Client: The target is a DinB family protein from Cytophagales: MTIPEIQQTLTDRYRAFLSLTAPLTDAQFYAPTAEGKWSVAETLQHLYLSARPVARLLAGPRDGLHSFGKPVGPSRPYAQLVADYRQALVDNGIKAPASMSARAEDLAERATVENNFAAAHQRVVDVLANWTDDDLESYQVPHPAMGLLTLREMLYFTAYHILHHLEPTRNYLSEKGLD

The starting design is a 66-residue minibinder: MNVFREQLRRLAKLFERFKHSGNSAAREYAKDMLRMFLWFFDDSDEGSEEIREAAEEVRRILRASR

Structure prediction before any mutation:
């Protein structure tokens, strides 16, 4: 995907998530989706915390990226990066985590949770205006589940990560008749 | 052998490499990735002893970086 395509995908997906959850009451927004599972609020917080470091890194000085070394090969295609992430979850036995009760004590008001989620992803979109496609192949960054990714691959992950959580949330709301 | 230990070692080495550098962006990124590691694995009922040990090591690294 090109930078404009990445920007469009990020924008479409984070807005789709907010549109999906906008009709919820506050009680529904904070309610666990099942016993011991994340609420919508916790899901948006998780996505915010995942996108925020990417936005900060892309907005910061590029000389800092030299410290992560140079990529040894080109970025994987988007579909391959997604397949590799899904396989990493399977290989490591990673499932949807249990209740975030210890982290839930730090959840802000709904407007703040929603605004943080939107702003972090929009910041990634905005700072990409200062990057070229060649730049995205020139740097790599560590990912906790996938190891070293090119910046393009990290952006593919960031875009997919929204969808990874959007689909189960949509299914849950459909089952509850809240879609 | 151990995917979680390999990722922990990589992130910890990158954090230690940058914790004294003038490059605050790289240091903060590495710190945030270690925190995200804890977020994924700290409260895992499906976690092995290995995952719990990795999480304790990350907590130790983050405490030492204060």
């Amino acid at each position: 995907m090109t930078i404009p395509e990445i920007q469009q995908t990020l924008t479409d997906r984070y807005r789709a998530f907010l549109s999906l959850t906008a009709p919820l009451t506050d009680a529904q927004f904070y309610a666990p989706t099942a016993e011991g599972k994340w609420s919508v609020a916790e899901t948006l917080q998780h996505l915010y915390l995942s996108a925020r470091p990417v936005a900060r890194l892309l907005a910061g000085p590029r000389d800092g990226l030299h410290s992560f070394g140079k990529p040894v090969g080109p970025s994987r295609p988007y579909a391959q990066l997604v397949a590799d992430y899904r396989q990493a979850l399977v290989d490591n036995g990673i499932k949807a985590p249990a209740s975030m009760s210890a982290r839930a004590e730090d959840l802000a008001e709904r407007a703040t949770v929603e605004n943080n989620f939107a702003a972090a992803h929009q910041r990634v979109v905005d700072v990409l205006a200062n990057w070229t496609d060649d730049d995205l192949e020139s740097y790599q960054v560590p990912h906790p589940a996938m190891g070293l990714l090119t910046l393009r691959e990290m952006l593919y992950f960031t875009a997919y990560h929204i969808l990874h959580h959007l689909e189960p949330t949509r299914n849950y709301l459909s089952e509850k008749g809240l879609d | 052998m151990n995917v979680f230990r390999e990722q922990l070692r990589r992130l910890a080495k990158l954090f230690e490499r940058f914790k004294h550098s003038g490059n605050s962006a790289a240091r903060e990124y590495a710190k945030d990735m270690l925190r995200m590691f804890l977020w994924f694995f700290d409260d895992s009922d499906e976690g092995s002893e290995e995952i719990r040990e990795a999480a304790e090591e990350v907590r130790r690294i983050l405490r030492a970086s204060r």

Where do they meet?

Consultant: The binder's first two helices cover target helix residues, including P53 and F68, and the strand and loop from V141 to L148. Nearby is a target loop carrying I94. All structures and outcomes here are computed, with no experiment to confirm them.

Client: The first round is F4N. Binder F4, in helix 1, rests against target N92 and I94.

Consultant: Predicted binding is about unchanged. Asparagine only grazes N92, so the ring seems dispensable.

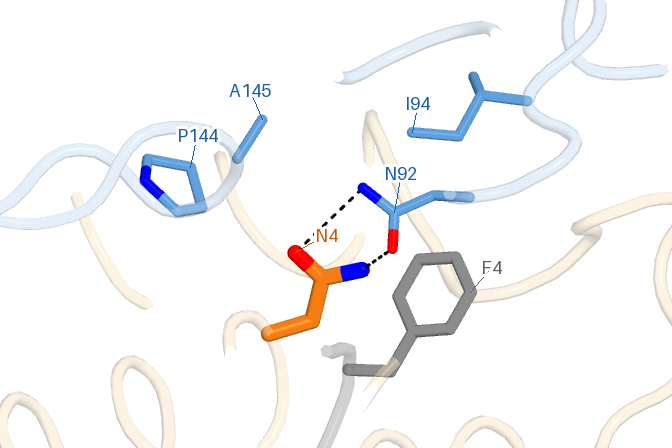
F4N near target N92 and I94, with the old side chain gray, the new one orange and the target blue. Dashes in these pictures mark polar contacts in a single prediction; only those that persist from model to model count as bonds in the text.

Client: What about F4P+W39P? Binder W39, in helix 2, lies against target W38, H46 and M100.

Consultant: The modelled interaction holds level. P4 makes no lasting contact, but the binder repositions, bringing its P39 and F40 against target P97, which may offset the losses. We keep the starting design.

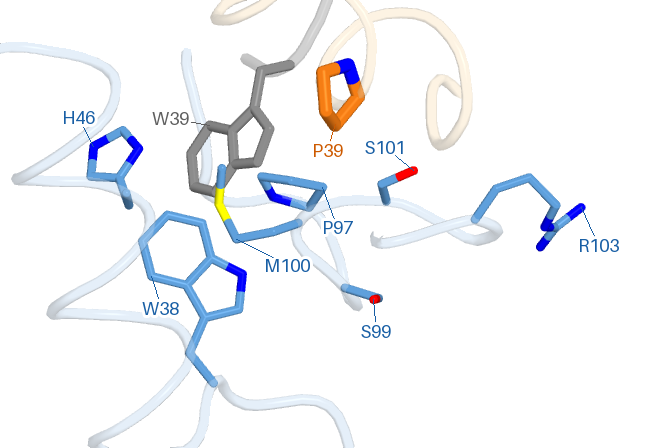
W39P with target W38, H46, P97 and M100.

Client: F41L changes a helix 2 residue touching target I94.

Consultant: Predicted binding hardly moves. Leucine loses that contact, which apparently contributes little.

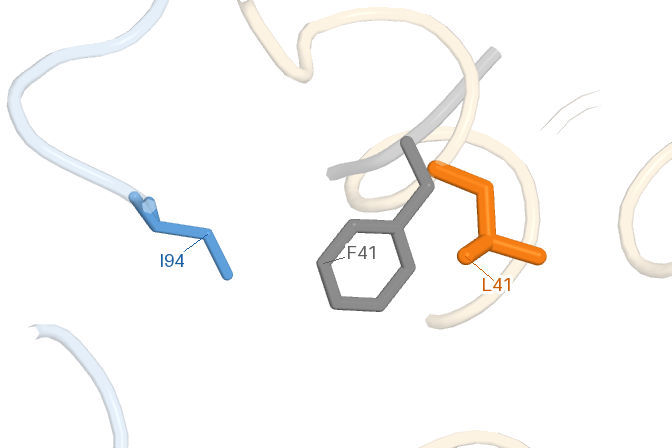
F41L beside target I94.

Client: And E46D? This binder loop residue brushes target G93 and K95.

Consultant: No real change is predicted. The shorter aspartate gives up contacts that are marginal anyway.

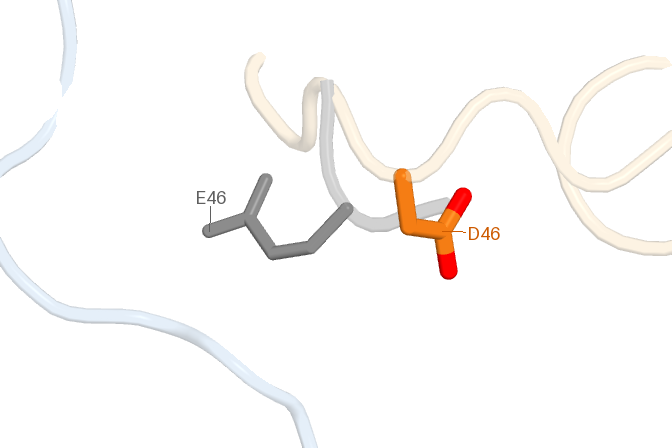
E46D, with the old binder overlaid on the new pose and no target residue close enough to draw.

Client: Next is M36Q, in helix 2, where methionine meets target S50 and P144.

Consultant: This is predicted to strengthen binding and becomes the current lead. Glutamine keeps P144 and hydrogen-bonds to the target's L49 backbone, which methionine's side chain cannot do. That probably helps, as may a new bond from binder R17 to the target's S67 backbone, although binder D32 loses its salt bridge to target R56.

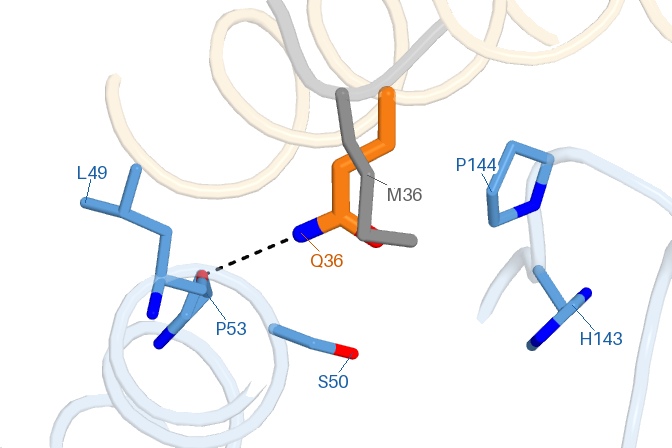
M36Q among target L49, S50 and P144.

Client: A30V alters a helix 2 alanine that makes no consistent contact.

Consultant: The modelled interaction gets stronger, so we carry it forward. Valine reaches target F68, likely filling a hydrophobic gap beside the ring.

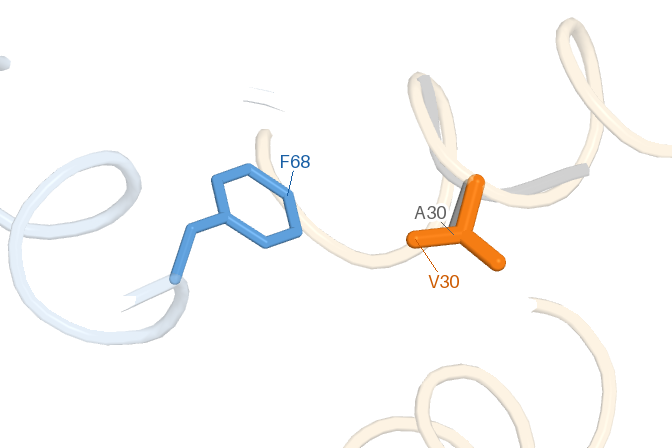
A30V next to target F68.

Client: How about Q7I+N23D? Binder Q7, in helix 1, touches target P144 and A145 and hydrogen-bonds to the G147 backbone. Binder N23, in a loop, bonds to target S67.

Consultant: Predicted binding stays similar, and neither mutation is kept. Isoleucine lies along target P144 to G147, while aspartate only skims G64 and S67. The added packing may balance the lost hydrogen bonds.

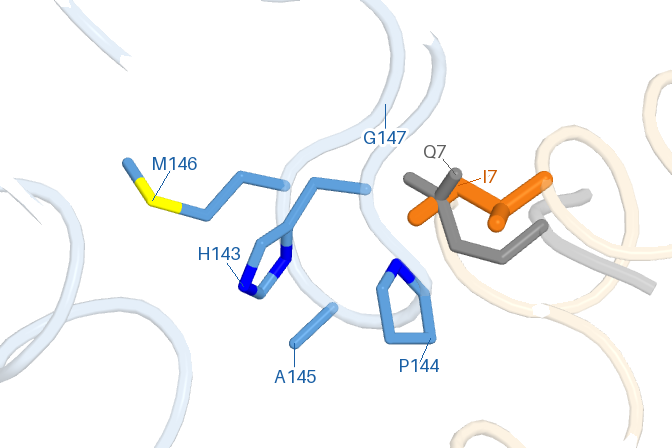
Q7I along target P144 to G147.

Client: Then L11F+F18M, both in helix 1. L11 touches target P142, and F18 touches target S67 and F68.

Consultant: The pair is predicted to weaken binding sharply. F11 extends to target H143 and P144, M18 retains only F68, and binder Q36 loses P144. Crowding is plausible, but this round cannot separate the mutations.

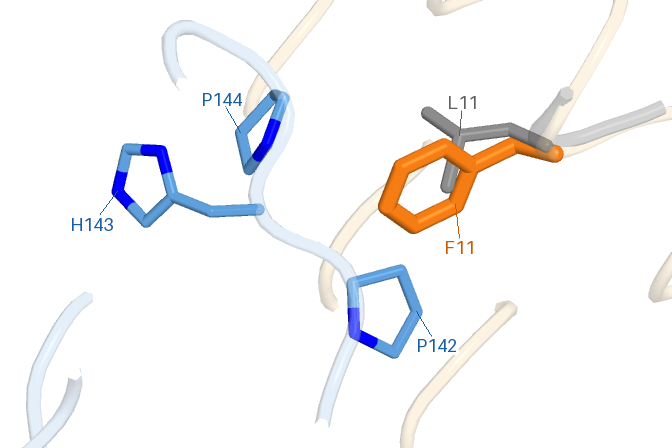
L11F against target P142, H143 and P144.

Client: What of F4Y+F40A? In the current lead, F4 grazes target N92, while F40, in helix 2, sits against target I94, M100 and P144.

Consultant: The modelled interaction gets much weaker. Tyrosine touches N92 and I94, but alanine reaches nothing reliably. Since position 4 has tolerated other mutations, losing F40's hydrophobic bulk is the likelier cause.

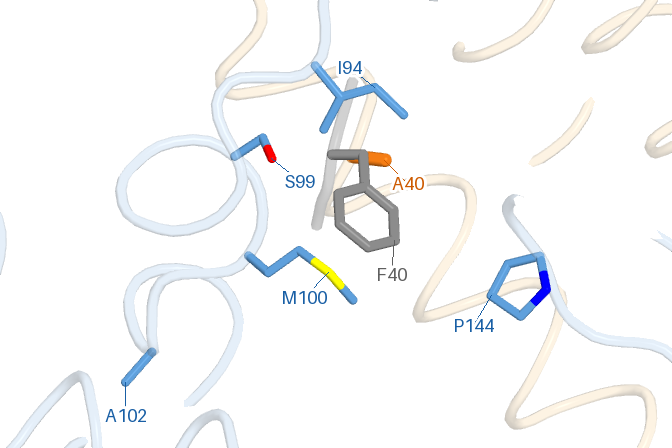
F40A with target I94, M100 and P144.

Client: L14Y+F40D replaces that same ring, plus a helix 1 leucine touching target F68 and P142.

Consultant: Binding is predicted to weaken. Tyrosine keeps both contacts and bonds to the F68 backbone, but aspartate only brushes target H46 and A98, and binder Q36 loses its hold on target L49 and P144. A charge probably suits F40's hydrophobic patch poorly, though Y14 could contribute.

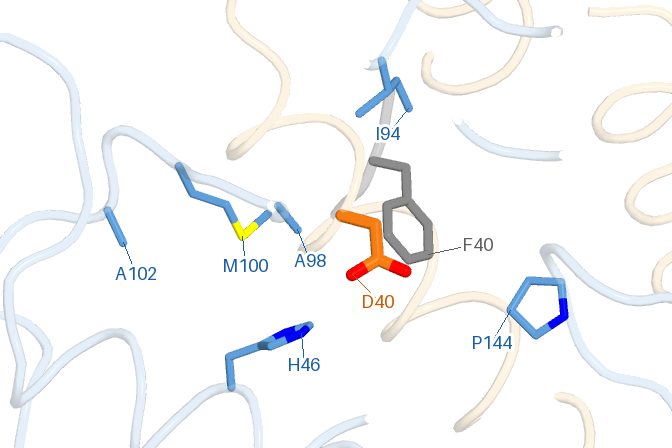
F40D near target H46, I94, A98 and P144.

Client: What does F41Y do to that helix 2 contact with target I94?

Consultant: Predicted binding is essentially the same. Tyrosine finds no stable partner, again suggesting the contact matters little. The current lead stands.

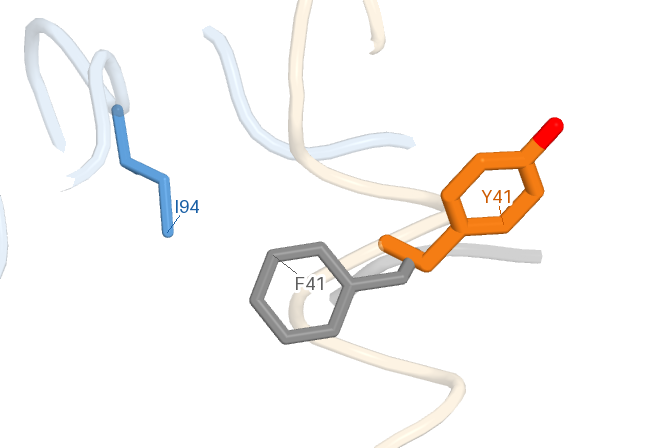
F41Y near target I94.

Client: And L11W, replacing the leucine against target P142?

Consultant: It is predicted to weaken binding greatly. Tryptophan spreads onto target H143 and P144, the binder moves, and binder R10 and Q36 lose target L148 and P144, respectively. The resemblance to L11F suggests there is too little room for a ring.

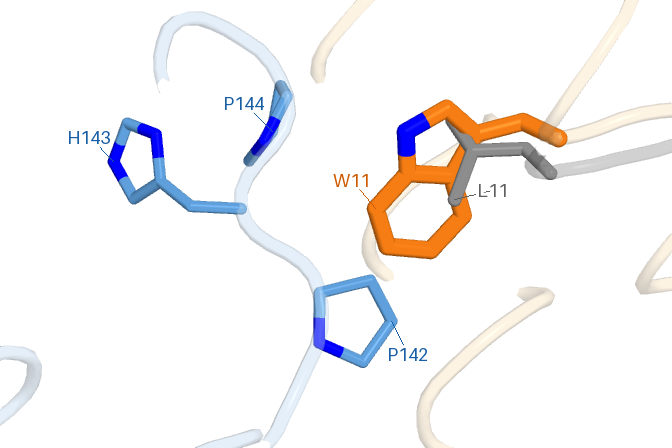
L11W against target P142, H143 and P144.

Client: A26L+E28R is in helix 2. A26 touches target F68, and E28 has no regular partner.

Consultant: The modelled interaction gets stronger, and both join the current lead. Leucine covers target G64 as well as F68, while arginine lies against target R56 despite their like charges. The extra hydrophobic coverage is the easier explanation, but neither mutation appears alone.

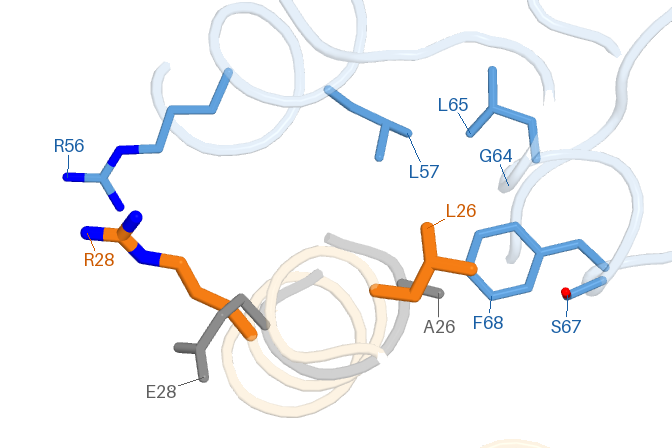
A26L+E28R with target R56, G64 and F68.

Client: F4L+R5E is in helix 1. F4 touches target N92, and R5 has no consistent contact.

Consultant: Predicted binding barely changes. Leucine keeps N92 and glutamate stays unengaged, so this end of the helix seems permissive.

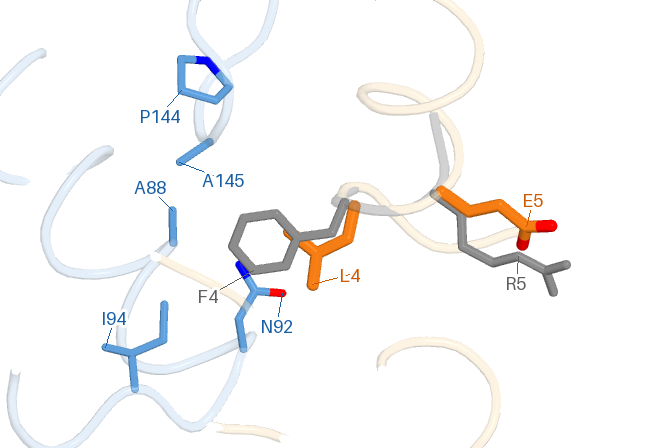
F4L+R5E near target N92 and I94.

Client: What about Q7I+F41Y? Here binder Q7 bonds to the target's G147 backbone, and F41 has no firm contact.

Consultant: Together they are predicted to strengthen binding, and we keep both. Isoleucine lines target P144 to G147, and tyrosine now reaches target N92. Neither helped earlier, Q7I with N23D or F41Y alone, so the gain may depend on their pairing or on the updated lead.

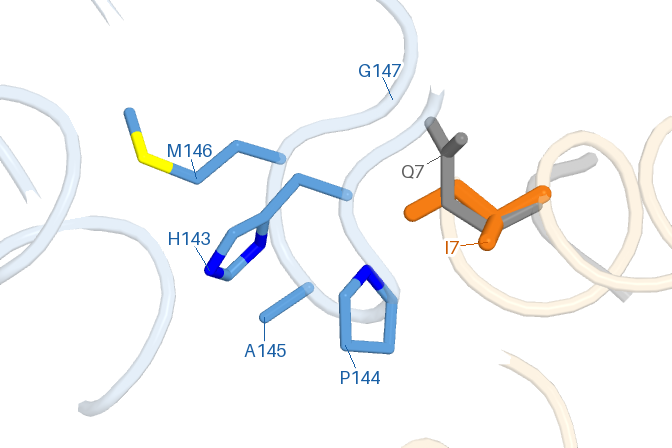
Q7I beside target P144, A145, M146 and G147.

Client: Now F4P alone, where the ring just grazes target N92.

Consultant: The modelled interaction is much the same. Proline settles against N92 and is probably tolerated because a helix's first turn needs no backbone hydrogen-bond donor there.

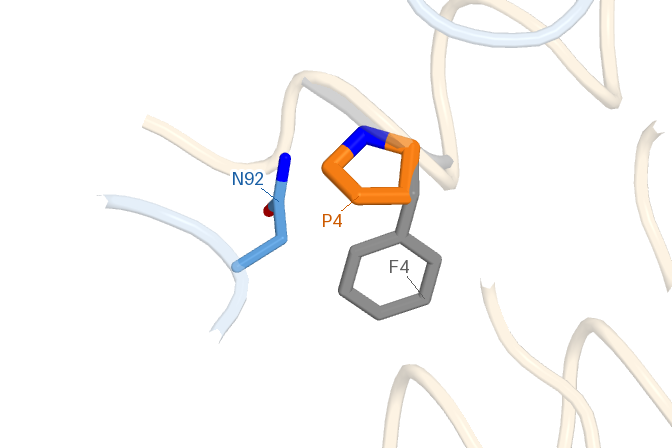
F4P beside target N92.

Client: And D32Y+Y41L, in helix 2? D32 touches target P53, and Y41 touches target N92.

Consultant: This is predicted to weaken binding severely. The binder can no longer be placed reliably, so contacts offer no explanation. Leucine at 41 was tolerated earlier, which casts suspicion on the bulky Y32 without isolating it.

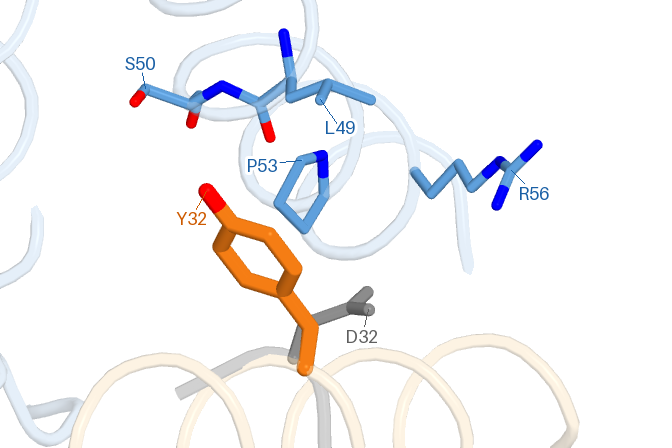
D32Y with target L49, S50, P53 and R56.

Client: F4P+R52K pairs that lightly touching ring with a helix 3 arginine lacking any regular target contact.

Consultant: Predicted binding stays level, so neither is kept. Proline again meets target N92, and lysine preserves the charge without engaging the target.

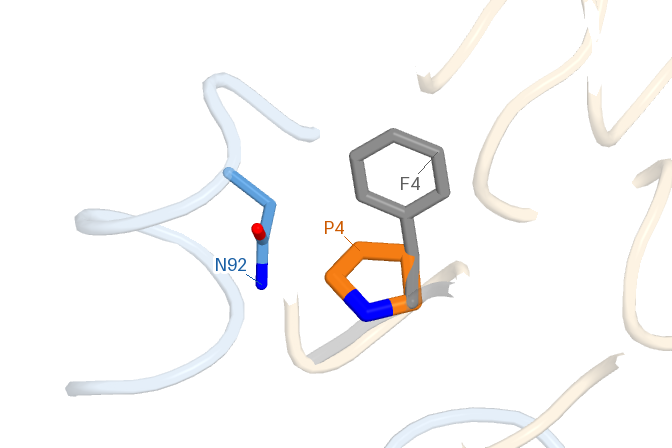
F4P with target N92.

Client: Which design is best overall?

Consultant: The one carrying Q7I+A26L+E28R+A30V+M36Q+F41Y. Its interface is confidently modelled, and its predicted binding is far stronger than the starting design's: MNVFREILRRLAKLFERFKHSGNSALRRYVKDMLRQFLWFYDDSDEGSEEIREAAEEVRRILRASR

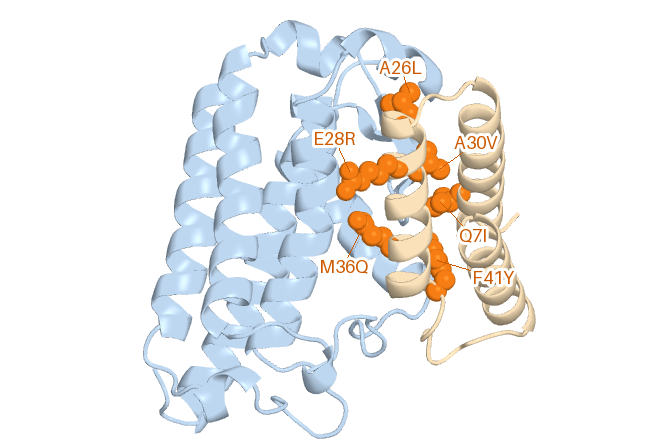
The final complex, with the target pale blue, the binder pale orange and the changed side chains as orange spheres.

Client: So what does this target want from a binder?

Consultant: The predictions favor hydrophobic side chains around target F68, supplied by binder L14, F18, L26, Y29 and V30. Along target P142 to G147, they favor aliphatic residues such as binder I7 and L11, with M33 against P144. Binder Y29 bonds to the target's P142 backbone, though no round tests it. Position 36 benefits from glutamine's hydrogen bond to the target's L49 backbone, and position 40 appears to need a large hydrophobic ring between target I94 and P144.

Binder positions 4, 5, 46 and 52 look tolerant of the mutations tried, while tyrosine at 41 helps, if at all, only in context. The predictions argue against aromatic rings at binder position 11 and, less certainly because those mutations come paired, against alanine or aspartate at 40 and tyrosine at 32.